Reshaping a nanobody against the endodeoxyribonuclease RusA

A tryptophan, set in a strand near a leucine and two tyrosines, marks the site addressed here on RusA, an endodeoxyribonuclease from Micrococcales. The binder is a nanobody of 121 residues. All structures and outcomes are computed predictions, not laboratory measurements.

Target sequence: MKVDFLIPQAMILTSNQRLNPHVKAKKTKALRQLAESESRGLRGPTPCRVIAWLGFQDRRRRDAPNWWPTIKALIDGMVDAGVWEDDNSTIIQGPDHRILDYRCQKGHVYVSIEIGPPEPARSSFLEHAKS

Starting nanobody: QVQLVESGGGLVQAGGSLRLSCTASGYTSNIRIMAWYRQAPGKERELVAAIPKYGSTTYADSVKGRFTISRDNTKNTVSLQMDSLKPEDTAVYYCNALEHRPGSPRVYEFWGQGTQVTVSS

This is the structural model for those sequences.
């Protein structure tokens, strides 16, 4: 299951921004309300794995985890909508932040929240391959 | 492969209404976003509205409150209701579909042939 957002650049939050706290709170609330409204009636599996895909307007190198404040606001809104019964982090693996091989339209960031089955129980040798 | 077929363009008086329709056919299971773009003579193609299968609808500021995008996921059809039309809305309107498969960073786009919308003053 995927929930997709095409977010105007003006609504985007990153961890390296220096914003007035009121502006940050307003944007956080807007993103949270957007995700709640647009995911109403959706139900994801629990436990689950979440990948947050990010598509930018250009191919400049980016550190995908810097968009965590946007992704968190969206996930919180999806929790508010009841996509998950419980937002316990032991039930939700991730989110893993990844970059799409895609050029989003100018002035926007494409965000795709992919919800899938959790990773299976790991053996010791498979565990080291993921580090 | 995905094919997009548009309909509903035409000539309309300012203040009037039109409804565009686009149907996706072929391998449609991974279509995530359907959208309408437009291109006026001498201008770049611009986003008008986008609607995901699940998630947020987006509108260009210039059409907000006048245009409404809607999607029927069972028929793979996207529509654009255009009300309070202005001469500035005159353009070729293109249907667009964005495909994204689970677990892959790859995205593919598909385009319709375009339909002319002309708004007379």
């Amino acid at each position: 299951m995927k929930v997709d957002f095409l977010i105007p650049q003006a609504m985007i939050l990153t961890s390296n921004q220096r914003l007035n706290p009121h502006v940050k709170a307003k944007k956080t609330k807007a993103l949270r309300q957007l995700a709640e409204s647009e995911s109403r009636g959706l139900r994801g599996p629990t436990p689950c794995r979440v990948i947050a895909w990010l598509g930018f307007q250009d191919r400049r190198r980016r550190d995908a985890p810097n968009w965590w404040p946007t992704i968190k606001a969206l996930i919180d809104g999806m929790v508010d909508a009841g996509v998950w019964e419980d937002d316990n982090s032991t039930i939700i693996q991730g989110p893993d932040h990844r970059i799409l091989d895609y050029r989003c339209q100018k002035g926007h960031v494409y965000v795709s929240i992919e919800i899938g089955p959790p990773e299976p129980a790991r053996s010791s040798f498979l565990e080291h391959a993921k580090s | 492969q995905v094919q997009l077929v548009e309909s509903g363009g035409g000539l309309v008086q300012a203040g009037g209404s039109l409804r565009l329709s686009c149907t996706a056919s072929g391998y449609t299971s991974n279509i995530r976003i359907m959208a309408w773009y437009r291109q006026a003579p001498g201008k770049e193609r611009e986003l008008v509205a986008a609607i995901p299968k699940y998630g947020s609808t987006t509108y260009a500021d210039s059409v907000k409150g006048r245009f409404t995008i809607s999607r029927d996921n069972t028929k793979n059809t996207v529509s654009l209701q255009m009300d309070s039309l202005k001469p500035e809305d005159t353009a070729v309107y293109y249907c667009n579909a964005l495909e994204h498969r689970p677990g892959s960073p790859r995205v593919y786009e598909f385009w319709g042939q375009g339909t002319q919308v002309t708004v007379s003053s």

Residues are numbered sequentially along each chain, not by an antibody scheme. In the starting model, the binder's CDR3 loop covers target Trp53, Leu100, Tyr102 and Tyr110. CDR1 meets the strand carrying target Lys2 and Asp4, while CDR2 hydrogen-bonds along that strand and reaches Glu38 in a target helix.

The first step, S104W in CDR3, scores below the starting design. Serine only grazes target Trp53 and Leu100, and the much larger tryptophan does no more. The contacts do not explain the decline, and serine stays.

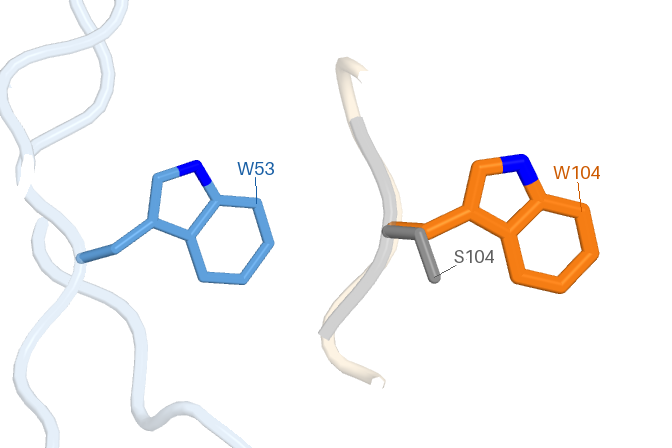
S104W beside target Trp53, with the old side chain in gray, the new one in orange and the target in blue. These views use one predicted model apiece and draw its polar contacts as dashes; the text counts only contacts that most of the models share.

P102Y, also in CDR3, scores above the start and becomes the running best. Proline scarcely reaches target Lys2 and Glu114. Tyrosine rests against both, as well as target Met1, whose backbone it hydrogen-bonds. Its long ring and polar tip appear to span a gap that proline leaves open.

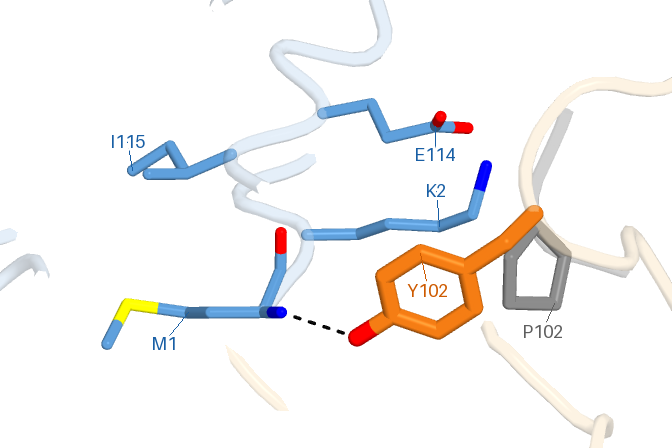
P102Y with target Met1, Lys2, Glu114 and Ile115.

In CDR2, S56T scores below the running best and is dropped. Threonine keeps the backbone hydrogen bond to target Asp4 and the contacts with Phe5 and Leu34, but loses touch with Glu38. Its extra methyl group may fit poorly beside the helix, and new polar contacts elsewhere do not compensate.

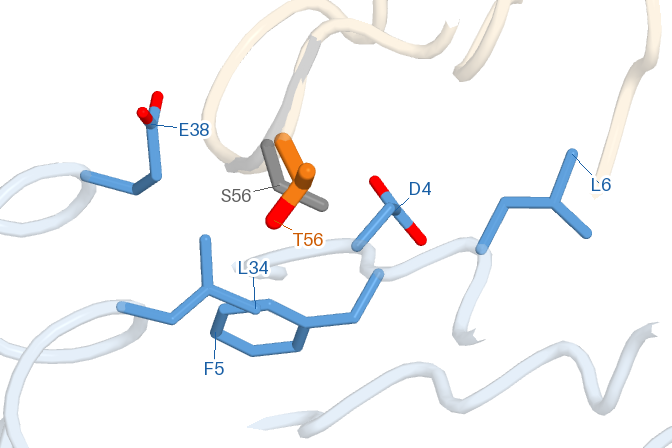
S56T among target Asp4, Phe5, Leu6, Leu34 and Glu38.

With Y54R, in the same loop, the design scores far above the running best and replaces it. Tyrosine lies against target Met1, Val3 and Leu42. Arginine keeps Leu42 and settles against Glu38, hydrogen-bonding to it through the binder's backbone. Binder positions 54 and 56 give up their backbone bonds to target Asp4, while binder Ile33 gains contact with target Phe5 and Leu6. A positive charge plausibly suits the acidic Glu38, but no salt bridge appears, so the benefit may come from the resettling of the loops.

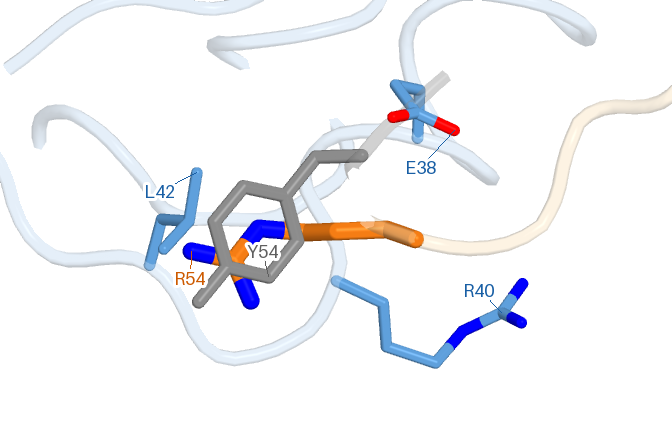
Y54R near target Glu38, Arg40 and Leu42, with the old binder overlaid on the new pose.

R54Q scores below the running best, so arginine is carried forward. Glutamine touches target Val3 and Leu42 and hydrogen-bonds to the backbone of Glu38. The earlier backbone pairing with target Asp4 returns, and binder Ile33 loses its two new contacts. This reversal suggests that the arrangement seen with arginine is worth more than those backbone bonds.

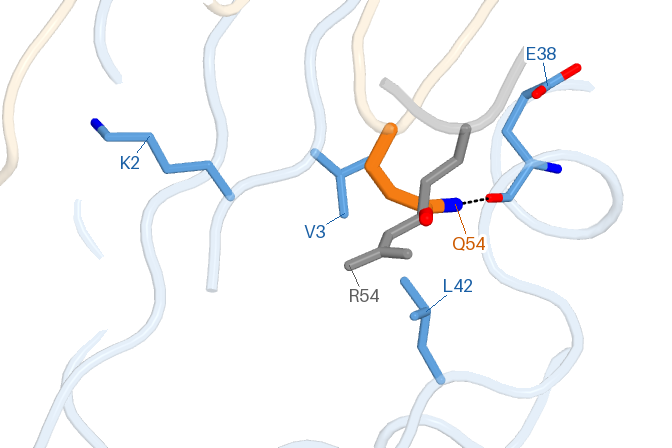
R54Q near target Lys2, Val3, Glu38 and Leu42, with the old binder overlaid on the new pose.

Another CDR2 substitution, T58E, scores far below the running best and is discarded. Threonine hydrogen-bonds to the backbone of target Leu6 and touches Pro8. Glutamate trades that bond for one to target His108 and lies against all three residues, while binder Ile33 again loses target Phe5 and Leu6. One likely cost is holding a charged group, which prefers water, against nonpolar leucine and proline.

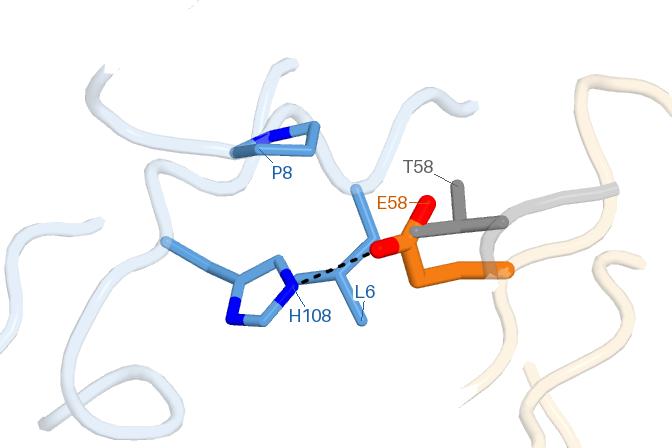
T58E with target Leu6, Pro8 and His108.

Pairing T58E with E109Q in CDR3 also scores far below the running best, and neither is kept. Binder Glu58 makes the same contacts as before. At position 109, glutamine still touches target Tyr102 but lacks glutamate's hydrogen bonds to that residue and to target Gln105. Since T58E alone causes a large drop, the effect of E109Q remains unclear.

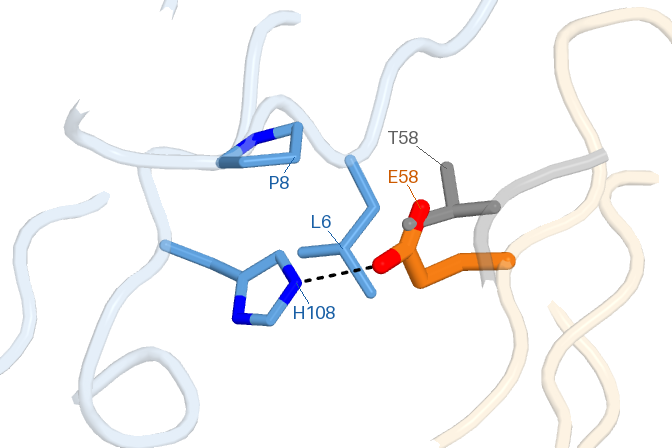
T58E in the double substitution, with target Leu6, Pro8 and His108.

Together, P52A and T58Q in CDR2 score above the running best, and both are carried forward. Alanine touches target Glu38 as proline does, and glutamine keeps the contact with target Pro8 while losing the bond to the Leu6 backbone. That bond is evidently dispensable here, which fits the idea that glutamate's charge is the trouble at position 58. Alanine may relax the loop, but the contacts do not explain the gain, and neither substitution can be credited alone.

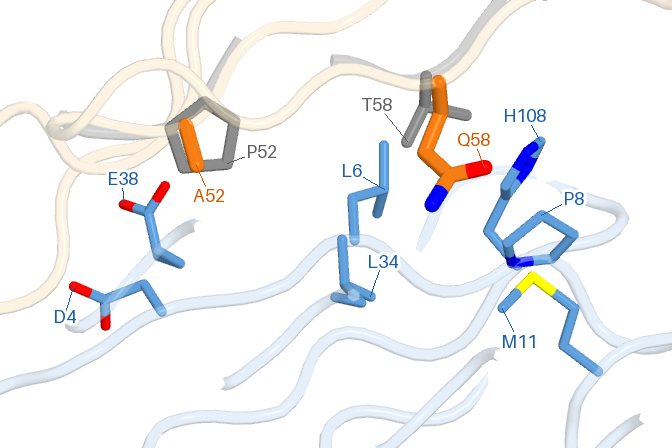
P52A and T58Q amid target Asp4, Leu6, Pro8, Met11, Leu34, Glu38 and His108.

S104E scores about level with the running best, which keeps its serine. Glutamate, like the other residues tried here, only brushes target Trp53 and Leu100, so its charge seems to find no partner.

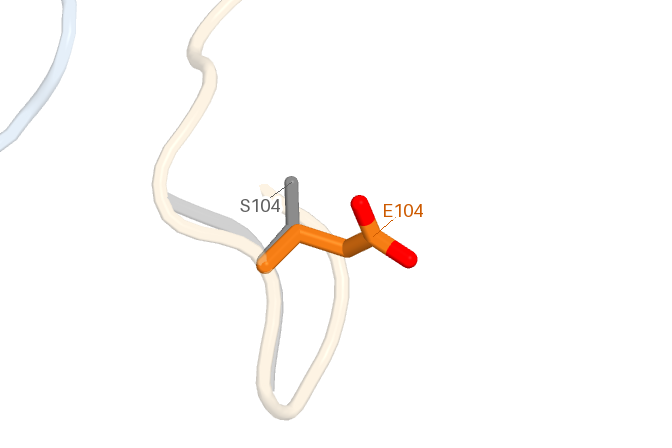
S104E, with no target residue near enough to be drawn.

In CDR1, R32W scores about the same as the running best and is not adopted. Both side chains lie against target Lys2 and Asp4. Tryptophan forfeits the salt bridge to Asp4 but also removes a positive charge from beside Lys2. These effects may cancel, although several contacts elsewhere change too.

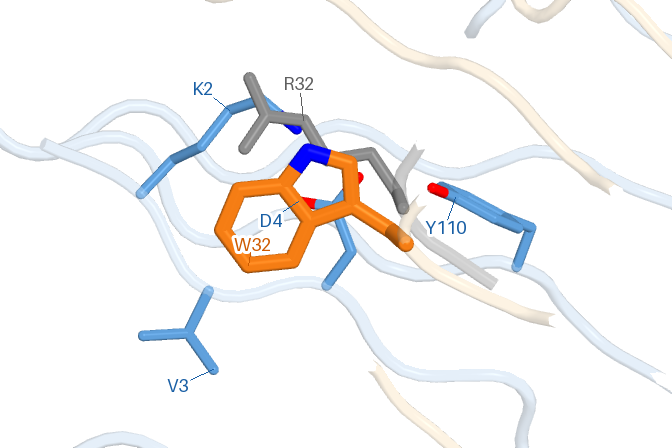
R32W with target Lys2, Val3, Asp4 and Tyr110.

A step combining A50T in CDR2 with G103Q in CDR3 scores roughly even with the running best, which stays unchanged. Position 50 remains at the fringe of target Leu6. Position 103 bonds to target Glu114 through its backbone, which either residue can supply. Gains and losses elsewhere apparently balance.

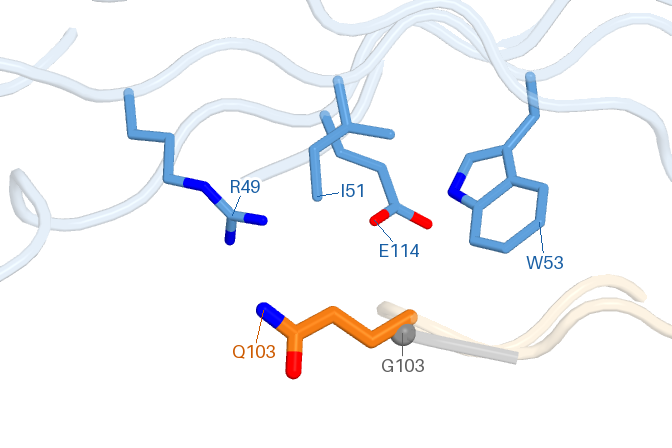
G103Q with target Arg49, Ile51, Trp53 and Glu114.

I33N in CDR1 scores far below the running best and is set aside. Isoleucine nestles against target Asp4, Phe5, Leu6 and Tyr110, whereas asparagine finds no lasting contact. The nanobody shifts, and its framework loses both the salt bridge from Glu44 to target Lys106 and the contact from Leu47 to target His108. A polar amide seems a poor substitute for a branched hydrocarbon on this largely nonpolar patch.

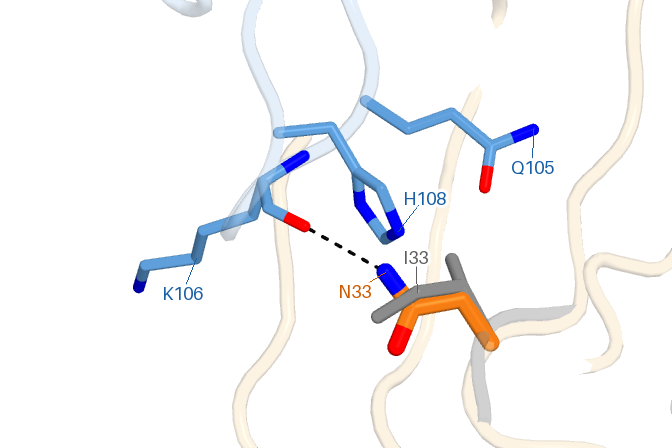
I33N with target Gln105, Lys106 and His108, the old binder overlaid on the new pose.

The design carrying K53Y in CDR2 and H100F in CDR3 scores far below the running best, and both are dropped. Tyrosine at 53 loses the backbone hydrogen bond to target Glu38, as does nearby binder Gly55. Phenylalanine at 100 loses histidine's hydrogen bonds to target Lys2 and Tyr110, along with its contacts to Trp53 and Leu100. Either substitution could be responsible.

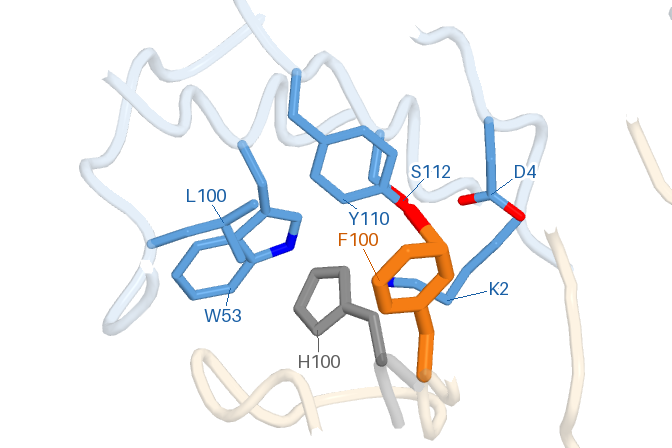
H100F in the double substitution, with target Lys2, Asp4, Trp53, Leu100, Tyr110 and Ser112.

On its own, H100F scores far below the running best, so histidine stays. Here phenylalanine touches all of histidine's target neighbours and adds Ser112, but its ring has no nitrogen to hydrogen-bond with Lys2 or Tyr110. Those bonds probably matter more than added nonpolar contact. This substitution suffices for a large drop, leaving the effect of K53Y unknown.

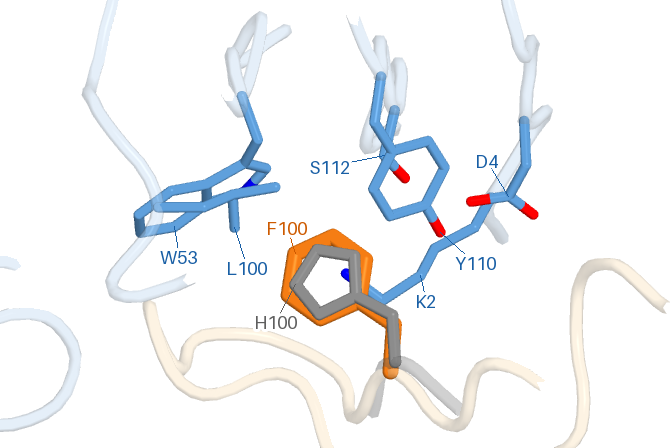
H100F with target Lys2, Asp4, Trp53, Leu100, Tyr110 and Ser112.

I33P in CDR1 with A52Y in CDR2 scores far below the running best, and neither is retained. Proline keeps only target Tyr110 among isoleucine's partners. The new tyrosine takes up contact with target Asp4, Phe5 and Leu34, still touches Glu38, and bonds to the Leu6 backbone, while binder His100 loses its bond to target Tyr110. The result agrees with an anchoring role for isoleucine, though the bulky tyrosine may share the blame.

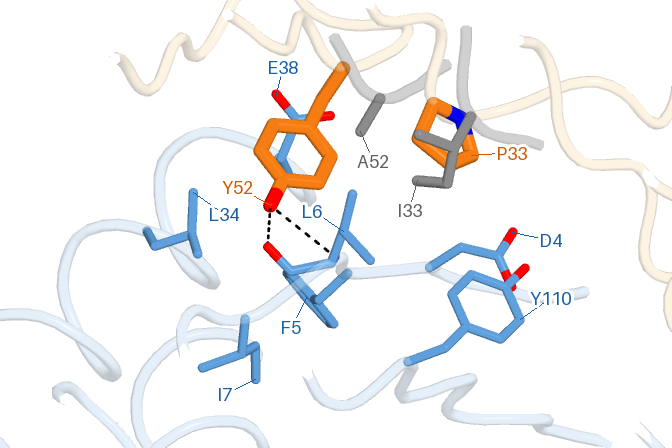
I33P and A52Y among target Asp4, Phe5, Leu6, Ile7, Leu34, Glu38 and Tyr110.

The best design overall carries P52A, Y54R, T58Q and P102Y. It scores far above the start, and its interface is predicted with confidence.

Final nanobody: QVQLVESGGGLVQAGGSLRLSCTASGYTSNIRIMAWYRQAPGKERELVAAIAKRGSTQYADSVKGRFTISRDNTKNTVSLQMDSLKPEDTAVYYCNALEHRYGSPRVYEFWGQGTQVTVSS

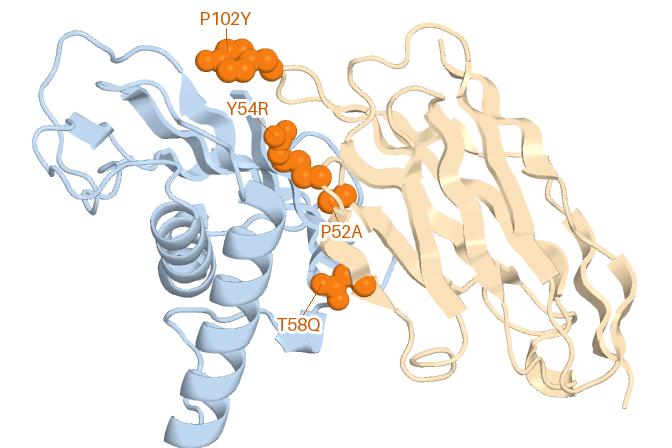
The final complex, with the target in pale blue, the binder in pale orange and the side chains that differ from the start as orange spheres.

Against this target, the predictions favor a branched nonpolar side chain at binder position 33, resting on target Phe5, Leu6 and Tyr110, and a histidine at 100 that touches target Trp53 while hydrogen-bonding to Lys2 and Tyr110. They favor tyrosine at binder position 102, reaching target Lys2 and Glu114, and a CDR2 gathered around target Glu38, with arginine at 54, a small serine at 56, and alanine at 52 paired with glutamine at 58. Binder positions 32, 50 and 103 tolerate the changes tried, and 104 gains nothing from bulk or charge. For predicted binding, the choices to avoid are asparagine at 33, glutamate at 58 and a ring at 100 that cannot form histidine's hydrogen bonds.